# Side-chain swaps in a minibinder against a ThuA-like protein

The target is a ThuA-like domain-containing protein from Bacillota, and the sequence used here may be a single domain of it.

Target sequence: MSKKVFVLVHDYWHHDDSIKPMMNYLFNADYEVTFTKNPNDYFKGQFDLFLSFKDPIENDQIPTPIWCDEKWTEKFLNDIQNGMGTIMLHASLTDYTENHAILTNVVRSNFITHPEQCPLTVKPIAEHPIIEGIGKFTFPDFDEHYVMKMIPNADTTILAETVSKNGVQPAVWIHTYGKGKICCIVPAHTTQNLTCEPFVKLVKNAIDWV

The starting design is a helical minibinder of 70 residues: MNKEEVKEMAYDNGIVFLRRLYRKNGPIPEVEDKIKEFFKKILGSEEEAEELLEKLKKGEFEKIVEEMLQ

Predicted complex (target, then binder):
């Protein structure tokens, strides 16, 4: 039986062509993948797994509200509550309005900023299937070390940290919303980093767990 | 959504957009003009957009700038 997967990508800073190579490592023929840059495609189906790399701000050159409006958010949260596995990657963790329902119920962390790209290391800090066999690794290319501030009383378990000359930040955390399992993964920005072996394994482990 | 709810939505999204622009550009006049244009697009009024920009500047603007310069 094929698992139905919705993969949401593409914003001004994270072109879908840059993200697509990672998908070839993540999903085989056992998955029925909808890979799209259009959030409205989400209304066309029901999915077992949701994976997003898309910034709520589509483009800062055209000043428009974030794309995840009330109607889209309602379906998303309802599907998670009913058991849809959810992985929020990198840009999908950023730029929500204050008290946005996705921010409070799914992401549970505030993106503050990132310094200039630098060497970035992922360090597992817990015992969990998602980080099984991963170990500590440094990305092959310079990357963005997101400063993330966990919401007080967020009820999350942090599984890994990112480490650089700029300090230490939360990098991988999990929780649940209704019946749905959620994994948030802060790195990575570049195609080379997204396709490196330990990162691919991390994301595959998350896909298996959510 | 009534007019007050639209203003609140505009304001909240304006803060998100400001943080994004300051991350990239710092606190420059172009950033303020872009935020005003954003408010104007949502509110349909230059006067209301200016009022909302002034509210932002009195409230969160300097705090956000300080956070971005850390």

The site on the target is built mostly from loops. One stretch presents I57, P63, T64, P65 and I66, a largely nonpolar surface with backbone groups available for hydrogen bonds. Nearby lie W13, T97 and the acidic D55, D60, D95 and E98, while a strand contributes F111, I112 and T113. The binder meets this site with helix 1 and part of helix 2.

All structures and binding effects described here are model predictions, not experimental measurements. Each mutant is made from the best design so far, the incumbent, and compared with it.

## Along the target's P63–I66 loop

The first mutant carries F38G, in binder helix 2, where the phenyl ring rests against target P63, T64 and P65. Predicted affinity falls, and the starting design stays. The mutant has no reliably modelled position on the target. Glycine removes the whole ring and favors helices poorly, so lost packing and a looser helix are both plausible causes.

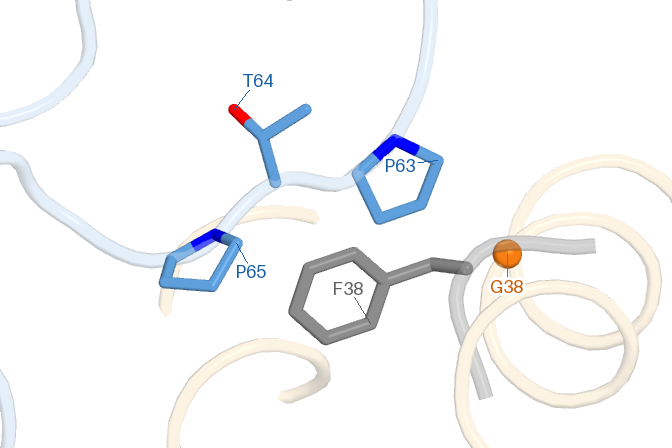
F38G beside target P63, T64 and P65, with the old side chain in gray, the new residue in orange and target residues in blue. Each close-up shows one of several predicted models, with close polar atoms joined by dashes; the description keeps to bonds found in a majority of the models.

N13D changes a helix 1 asparagine that touches target P65 and hydrogen bonds to the backbone of I66. This mutant is a poorer predicted binder and is dropped. Its placement is uncertain, but the chemistry suggests a reason: aspartate keeps the shape of asparagine while giving up the amide's hydrogen bond donor and bringing negative charge to an acidic site.

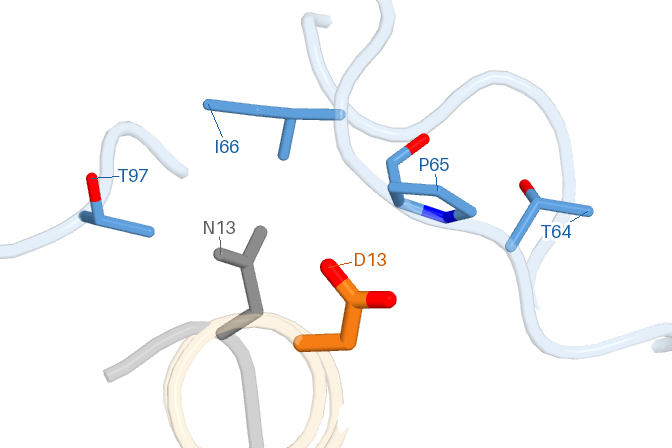
N13D with target T64, P65, I66 and T97.

F17Y adds a hydroxyl to a helix 1 ring that lies against target D60 and P63. Predicted affinity rises sharply, and this mutant becomes the incumbent. Y17 keeps the old contacts, reaches target I57 and T64, and hydrogen bonds to the T64 backbone. Elsewhere, binder V16 leaves target I57, binder I42 leaves P65, and binder R23 loses its salt bridge to D95. The hydroxyl probably anchors the ring to the loop well enough to outweigh these losses.

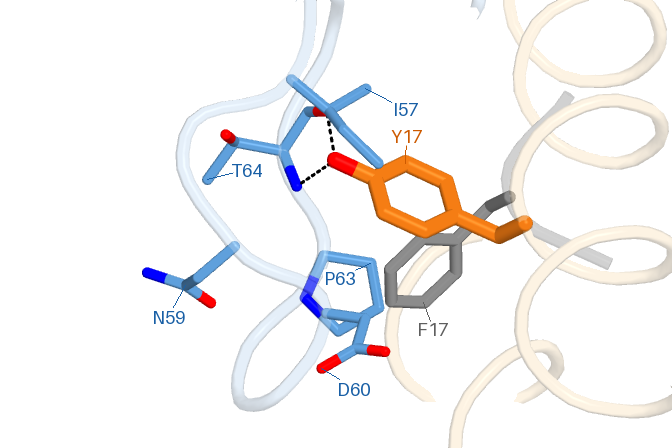
F17Y among target I57, N59, D60, P63 and T64.

## The rim and the neighboring packing contacts

I15V and Y22I come together in helix 1. Binder I15 only grazes target E98, and Y22 has no lasting contact with the target. Predicted affinity is essentially unchanged, so neither swap is kept. Neither V15 nor I22 settles against the target, which fits two positions outside the main contact surface.

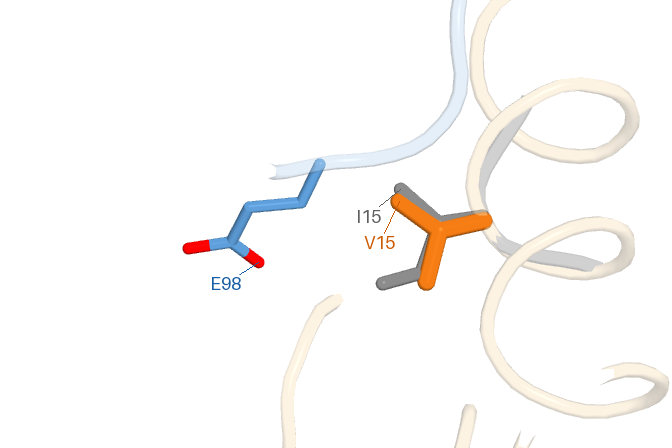
I15V near target E98.

The next mutant pairs I15V, again at the edge of target E98, with K24L, which replaces a helix 1 lysine salt-bridged to target D60. The modelled interface deteriorates, and the incumbent holds. Neither new side chain makes a steady target contact. Losing the salt bridge may contribute in this background, but K24L is not tested alone, so the cost belongs to the pair.

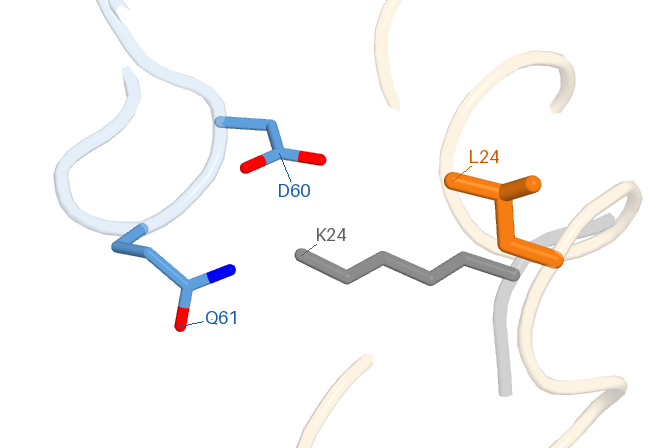
K24L with target D60 and Q61.

L69Y alters the end of binder helix 3, where the leucine makes no regular contact with the target. The mutant is predicted to bind about as tightly as the incumbent and is not carried forward. Y69 also stays clear of the target. Binder V16 regains its contact with target I57, without evident benefit.

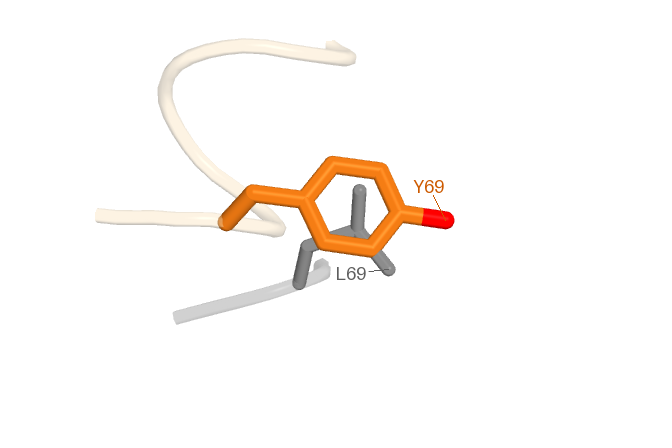
L69Y, with no target residue close enough to be drawn.

D12Y and K24Y put two tyrosines on helix 1, replacing an aspartate that sits against target T97 and the lysine paired with target D60. Predicted affinity falls steeply, and both swaps are discarded. No dependable bound arrangement emerges. Crowding by the rings or loss of the charge pair could be responsible, and the two swaps cannot be separated.

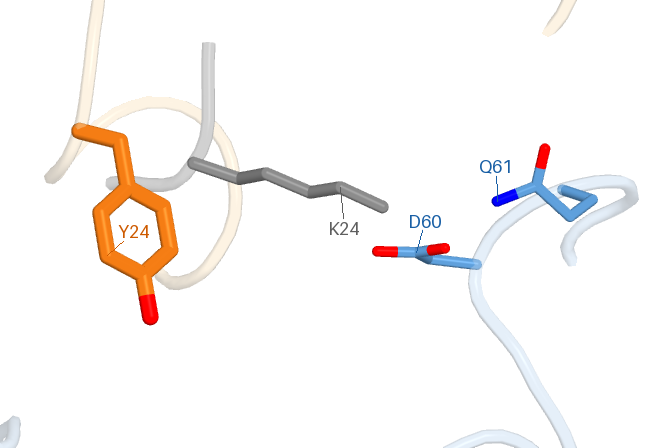
K24Y near target D60 and Q61, with the mutant laid onto the earlier design's pose.

V16K is combined with F38Q. Binder V16 touches target D95 and T97, while F38 covers target P63, T64 and P65. The result is a far poorer predicted binder, leaving the incumbent in place. Its docking is too uncertain to describe. Both swaps exchange nonpolar packing for a polar side chain, and any attraction between the lysine and target D95 apparently fails to compensate.

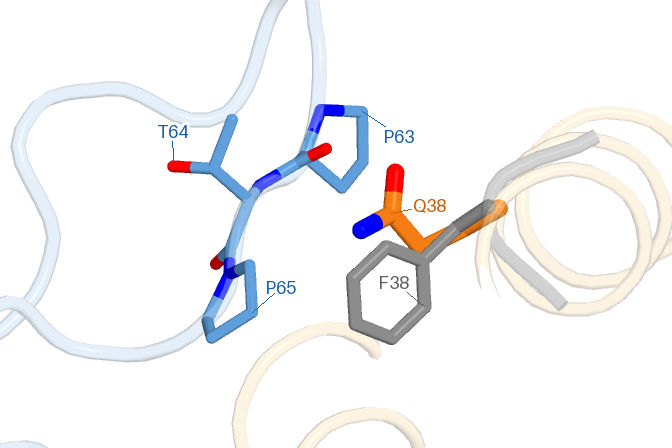
F38Q by target P63, T64 and P65, superimposed on the earlier design's pose.

Y22I and K24L are now combined, changing a binder tyrosine with no steady target partner and the lysine that bridges to target D60. The modelled interface improves, and both swaps join Y17 in the incumbent. I22 remains off the target, and L24 only brushes D60. Binder V16 recovers target I57, while binder R20 loses W13 and binder L21 loses D60. These contacts do not readily explain the gain. Neither swap helps when paired with I15V, so the effect seems to depend on the combination, and the K24 salt bridge is evidently dispensable here.

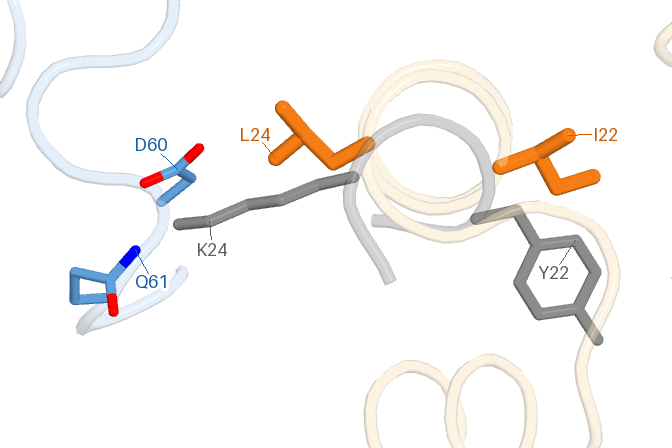
K24L and Y22I, with target D60 and Q61.

## The target-facing side of helix 1

M9V and R20K shorten two side chains. Binder M9 leans on target P65, while R20 forms salt bridges with target D55, D60 and D95 and lies along I57 and D60. This mutant is predicted to bind more weakly and is set aside. V9 no longer reaches the target. K20 touches W13 and I57 and still pairs with D55 and D95, but not D60. Binder Y17 gains a hydrogen bond to the target D60 backbone but loses I57 and T64, including the backbone bond to T64. Lysine probably spans the acidic cluster less well than arginine, although the missing methionine contact may share the blame.

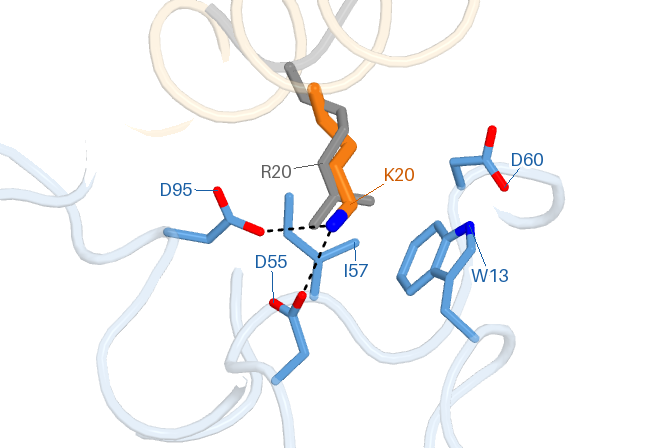
R20K among target W13, D55, I57, D60 and D95.

R20Y, on its own, replaces the same arginine between target D55, D60 and D95. The modelled interface deteriorates severely, so R20 stays. Y20 rests against target W13, I57 and D60 and hydrogen bonds to D60, but the salt bridges are gone. Binder Y17 also loses its packing with I57 and D60 and its bond to the T64 backbone. A neutral ring can occupy this space, it seems, without satisfying the clustered negative charge.

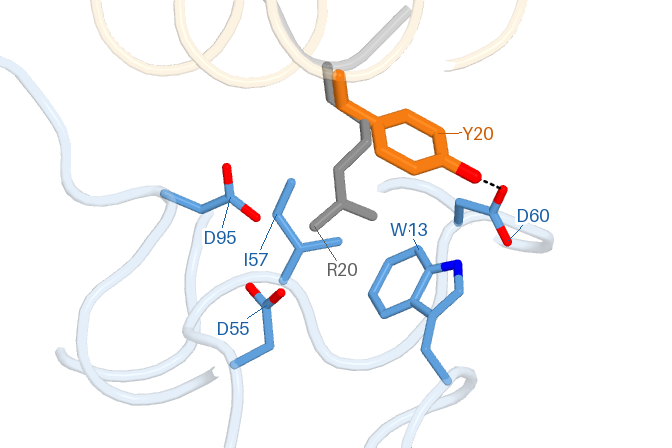
R20Y with target W13, D55, I57, D60 and D95.

Y17E replaces the binder ring that contacts target I57, D60, P63 and T64 and bonds to the T64 backbone. Predicted affinity falls a long way, and the tyrosine is retained. The mutant cannot be placed on the target with confidence. Glutamate lacks the ring's broad surface and would sit near target D60, where repulsion is likely.

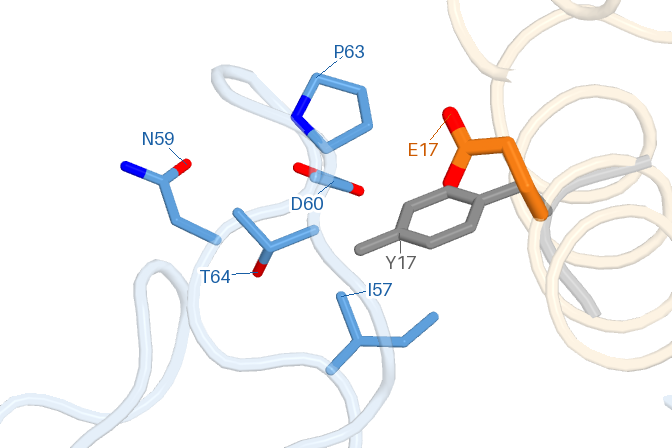
Y17E overlaid on the earlier design's pose, with target I57, N59, D60, P63 and T64.

R23Y changes the binder arginine that lies across F111 and T113 of the target strand. The mutant is predicted to bind much more weakly and is rejected. There is no trustworthy complex to inspect. A rigid ring may be unable to follow the strand as arginine does, and the swap also removes a positive charge near target D95.

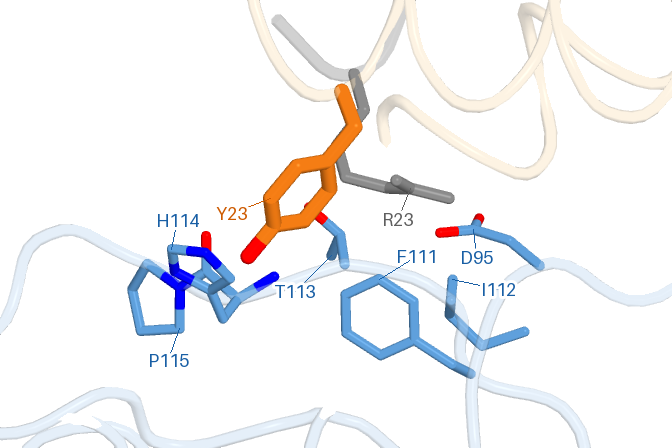
R23Y laid onto the earlier design's pose, near target D95, F111, I112, T113 and H114.

N13V swaps out the binder asparagine that meets target P65 and bonds to the I66 backbone. This is a much poorer predicted binder, and the incumbent is unchanged. Its binding geometry is unresolved. Valine, like aspartate, has no side-chain hydrogen bond donor, so both swaps at this position point to a need for the amide's bond to the loop.

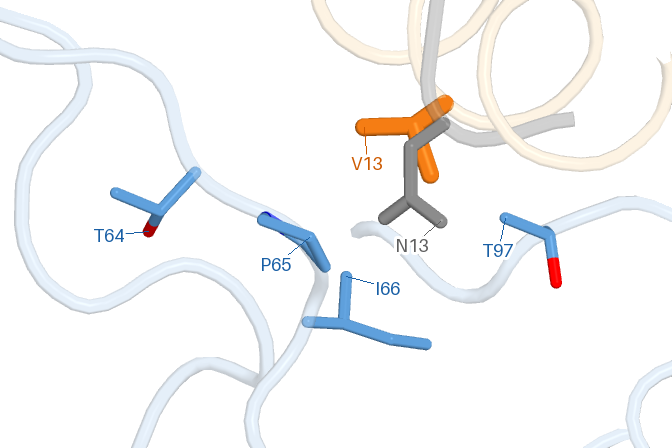
N13V beside target T64, P65, I66 and T97.

## Helix 3 and the contacts of helices 1 and 2

L69Y is made again, now alongside I22 and L24, with the binder leucine still lacking a steady target contact. Predicted affinity rises, and Y69 enters the incumbent. The tyrosine makes no lasting target contact either, so the interface offers no explanation. An effect on the binder's own fold is possible, but the same swap is neutral in the earlier background, which argues against a general preference for tyrosine here.

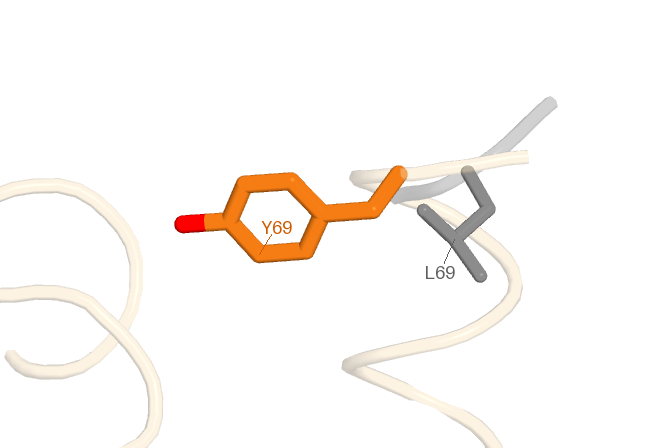
The L69Y swap, with no target residue near enough to appear.

V16D and F38I alter two packing positions, with binder V16 against target I57, D95 and T97, and F38 against P63 and T64. The modelled interface deteriorates greatly, and neither swap survives. The prediction settles on no clear complex. Aspartate would place a negative charge beside target D95, and isoleucine may cover the loop less well than a flat ring. Either or both could account for the loss.

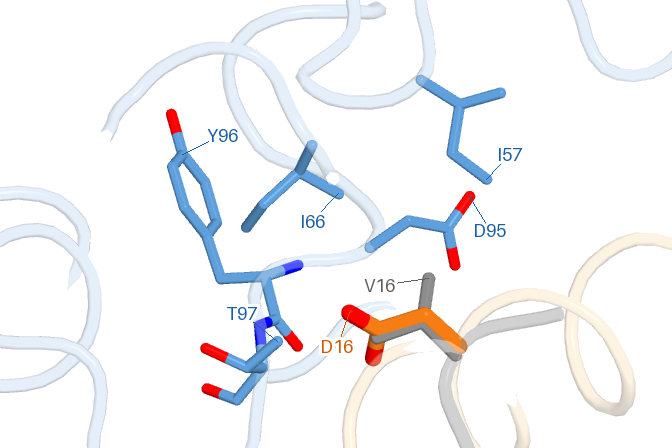
V16D on the earlier design's pose, with target I57, I66, D95, Y96 and T97.

R19K and K34R both preserve charge. In helix 1, R19 lightly touches target F111 and I112, and in helix 2, K34 just reaches target D60. Predicted affinity falls sharply, and the incumbent stands. K19 has no steady target contact, while R34 hydrogen bonds to target Q61. Binder R20 gains target W13 but loses its salt bridge to D60, and binder R23 trades a hydrogen bond to target H114 for a salt bridge to D95. Binder E60 also moves clear of the like-charged target E98. The shifts at R20 and R23 may matter, but such mixed changes do not explain so large a drop.

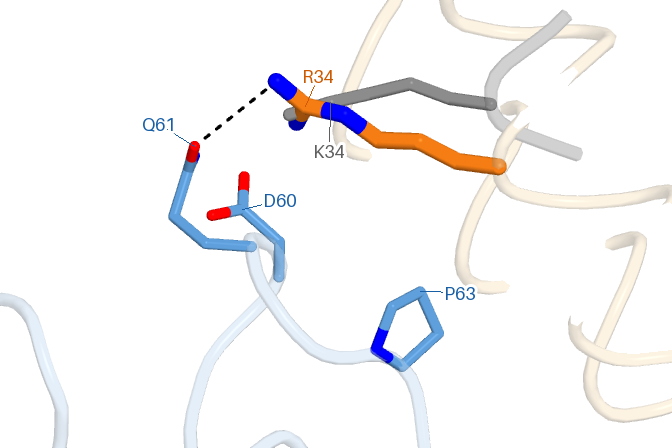
K34R with target D60, Q61 and P63.

## The whole interface

The best design overall carries F17Y, Y22I, K24L and L69Y, and it is a far better predicted binder than the start.

Final sequence: MNKEEVKEMAYDNGIVYLRRLIRLNGPIPEVEDKIKEFFKKILGSEEEAEELLEKLKKGEFEKIVEEMYQ

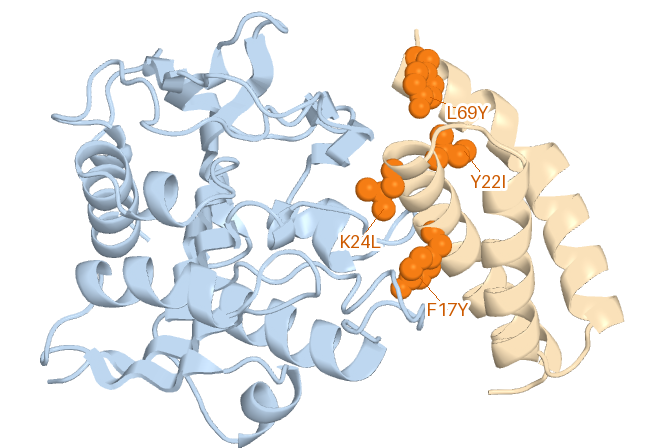
The final complex, with the target in pale blue, the binder in pale orange and the side chains that differ from the start as orange spheres.

The predictions favor a binder whose helix 1 both bonds to the target's loop backbone and answers its negative charge. At binder position 17, tyrosine is preferred to phenylalanine or glutamate, combining ring packing with a hydrogen bond to target T64. Position 13 favors asparagine, bonded to the target I66 backbone. Arginine suits position 20, between target D55, D60 and D95, and position 23, along target F111 and T113 with a hydrogen bond to H114.

Around these, the predictions favor nonpolar packing: binder F38 on target P63 and T64, V16 between target I57, D95 and T97, and M9 on target P65. The evidence for V16 and M9 comes only from paired swaps. Binder positions 22, 24 and 69 can change, with benefits that depend on the rest of the sequence.

The swaps to avoid are those that bring acidic side chains to the contact face, remove the hydrogen bonds to the loop backbone, strip the ring from position 38, or put tyrosine in place of R20 or R23. Even exchanges between lysine and arginine deserve caution, since both mutants containing them are predicted to bind more weakly.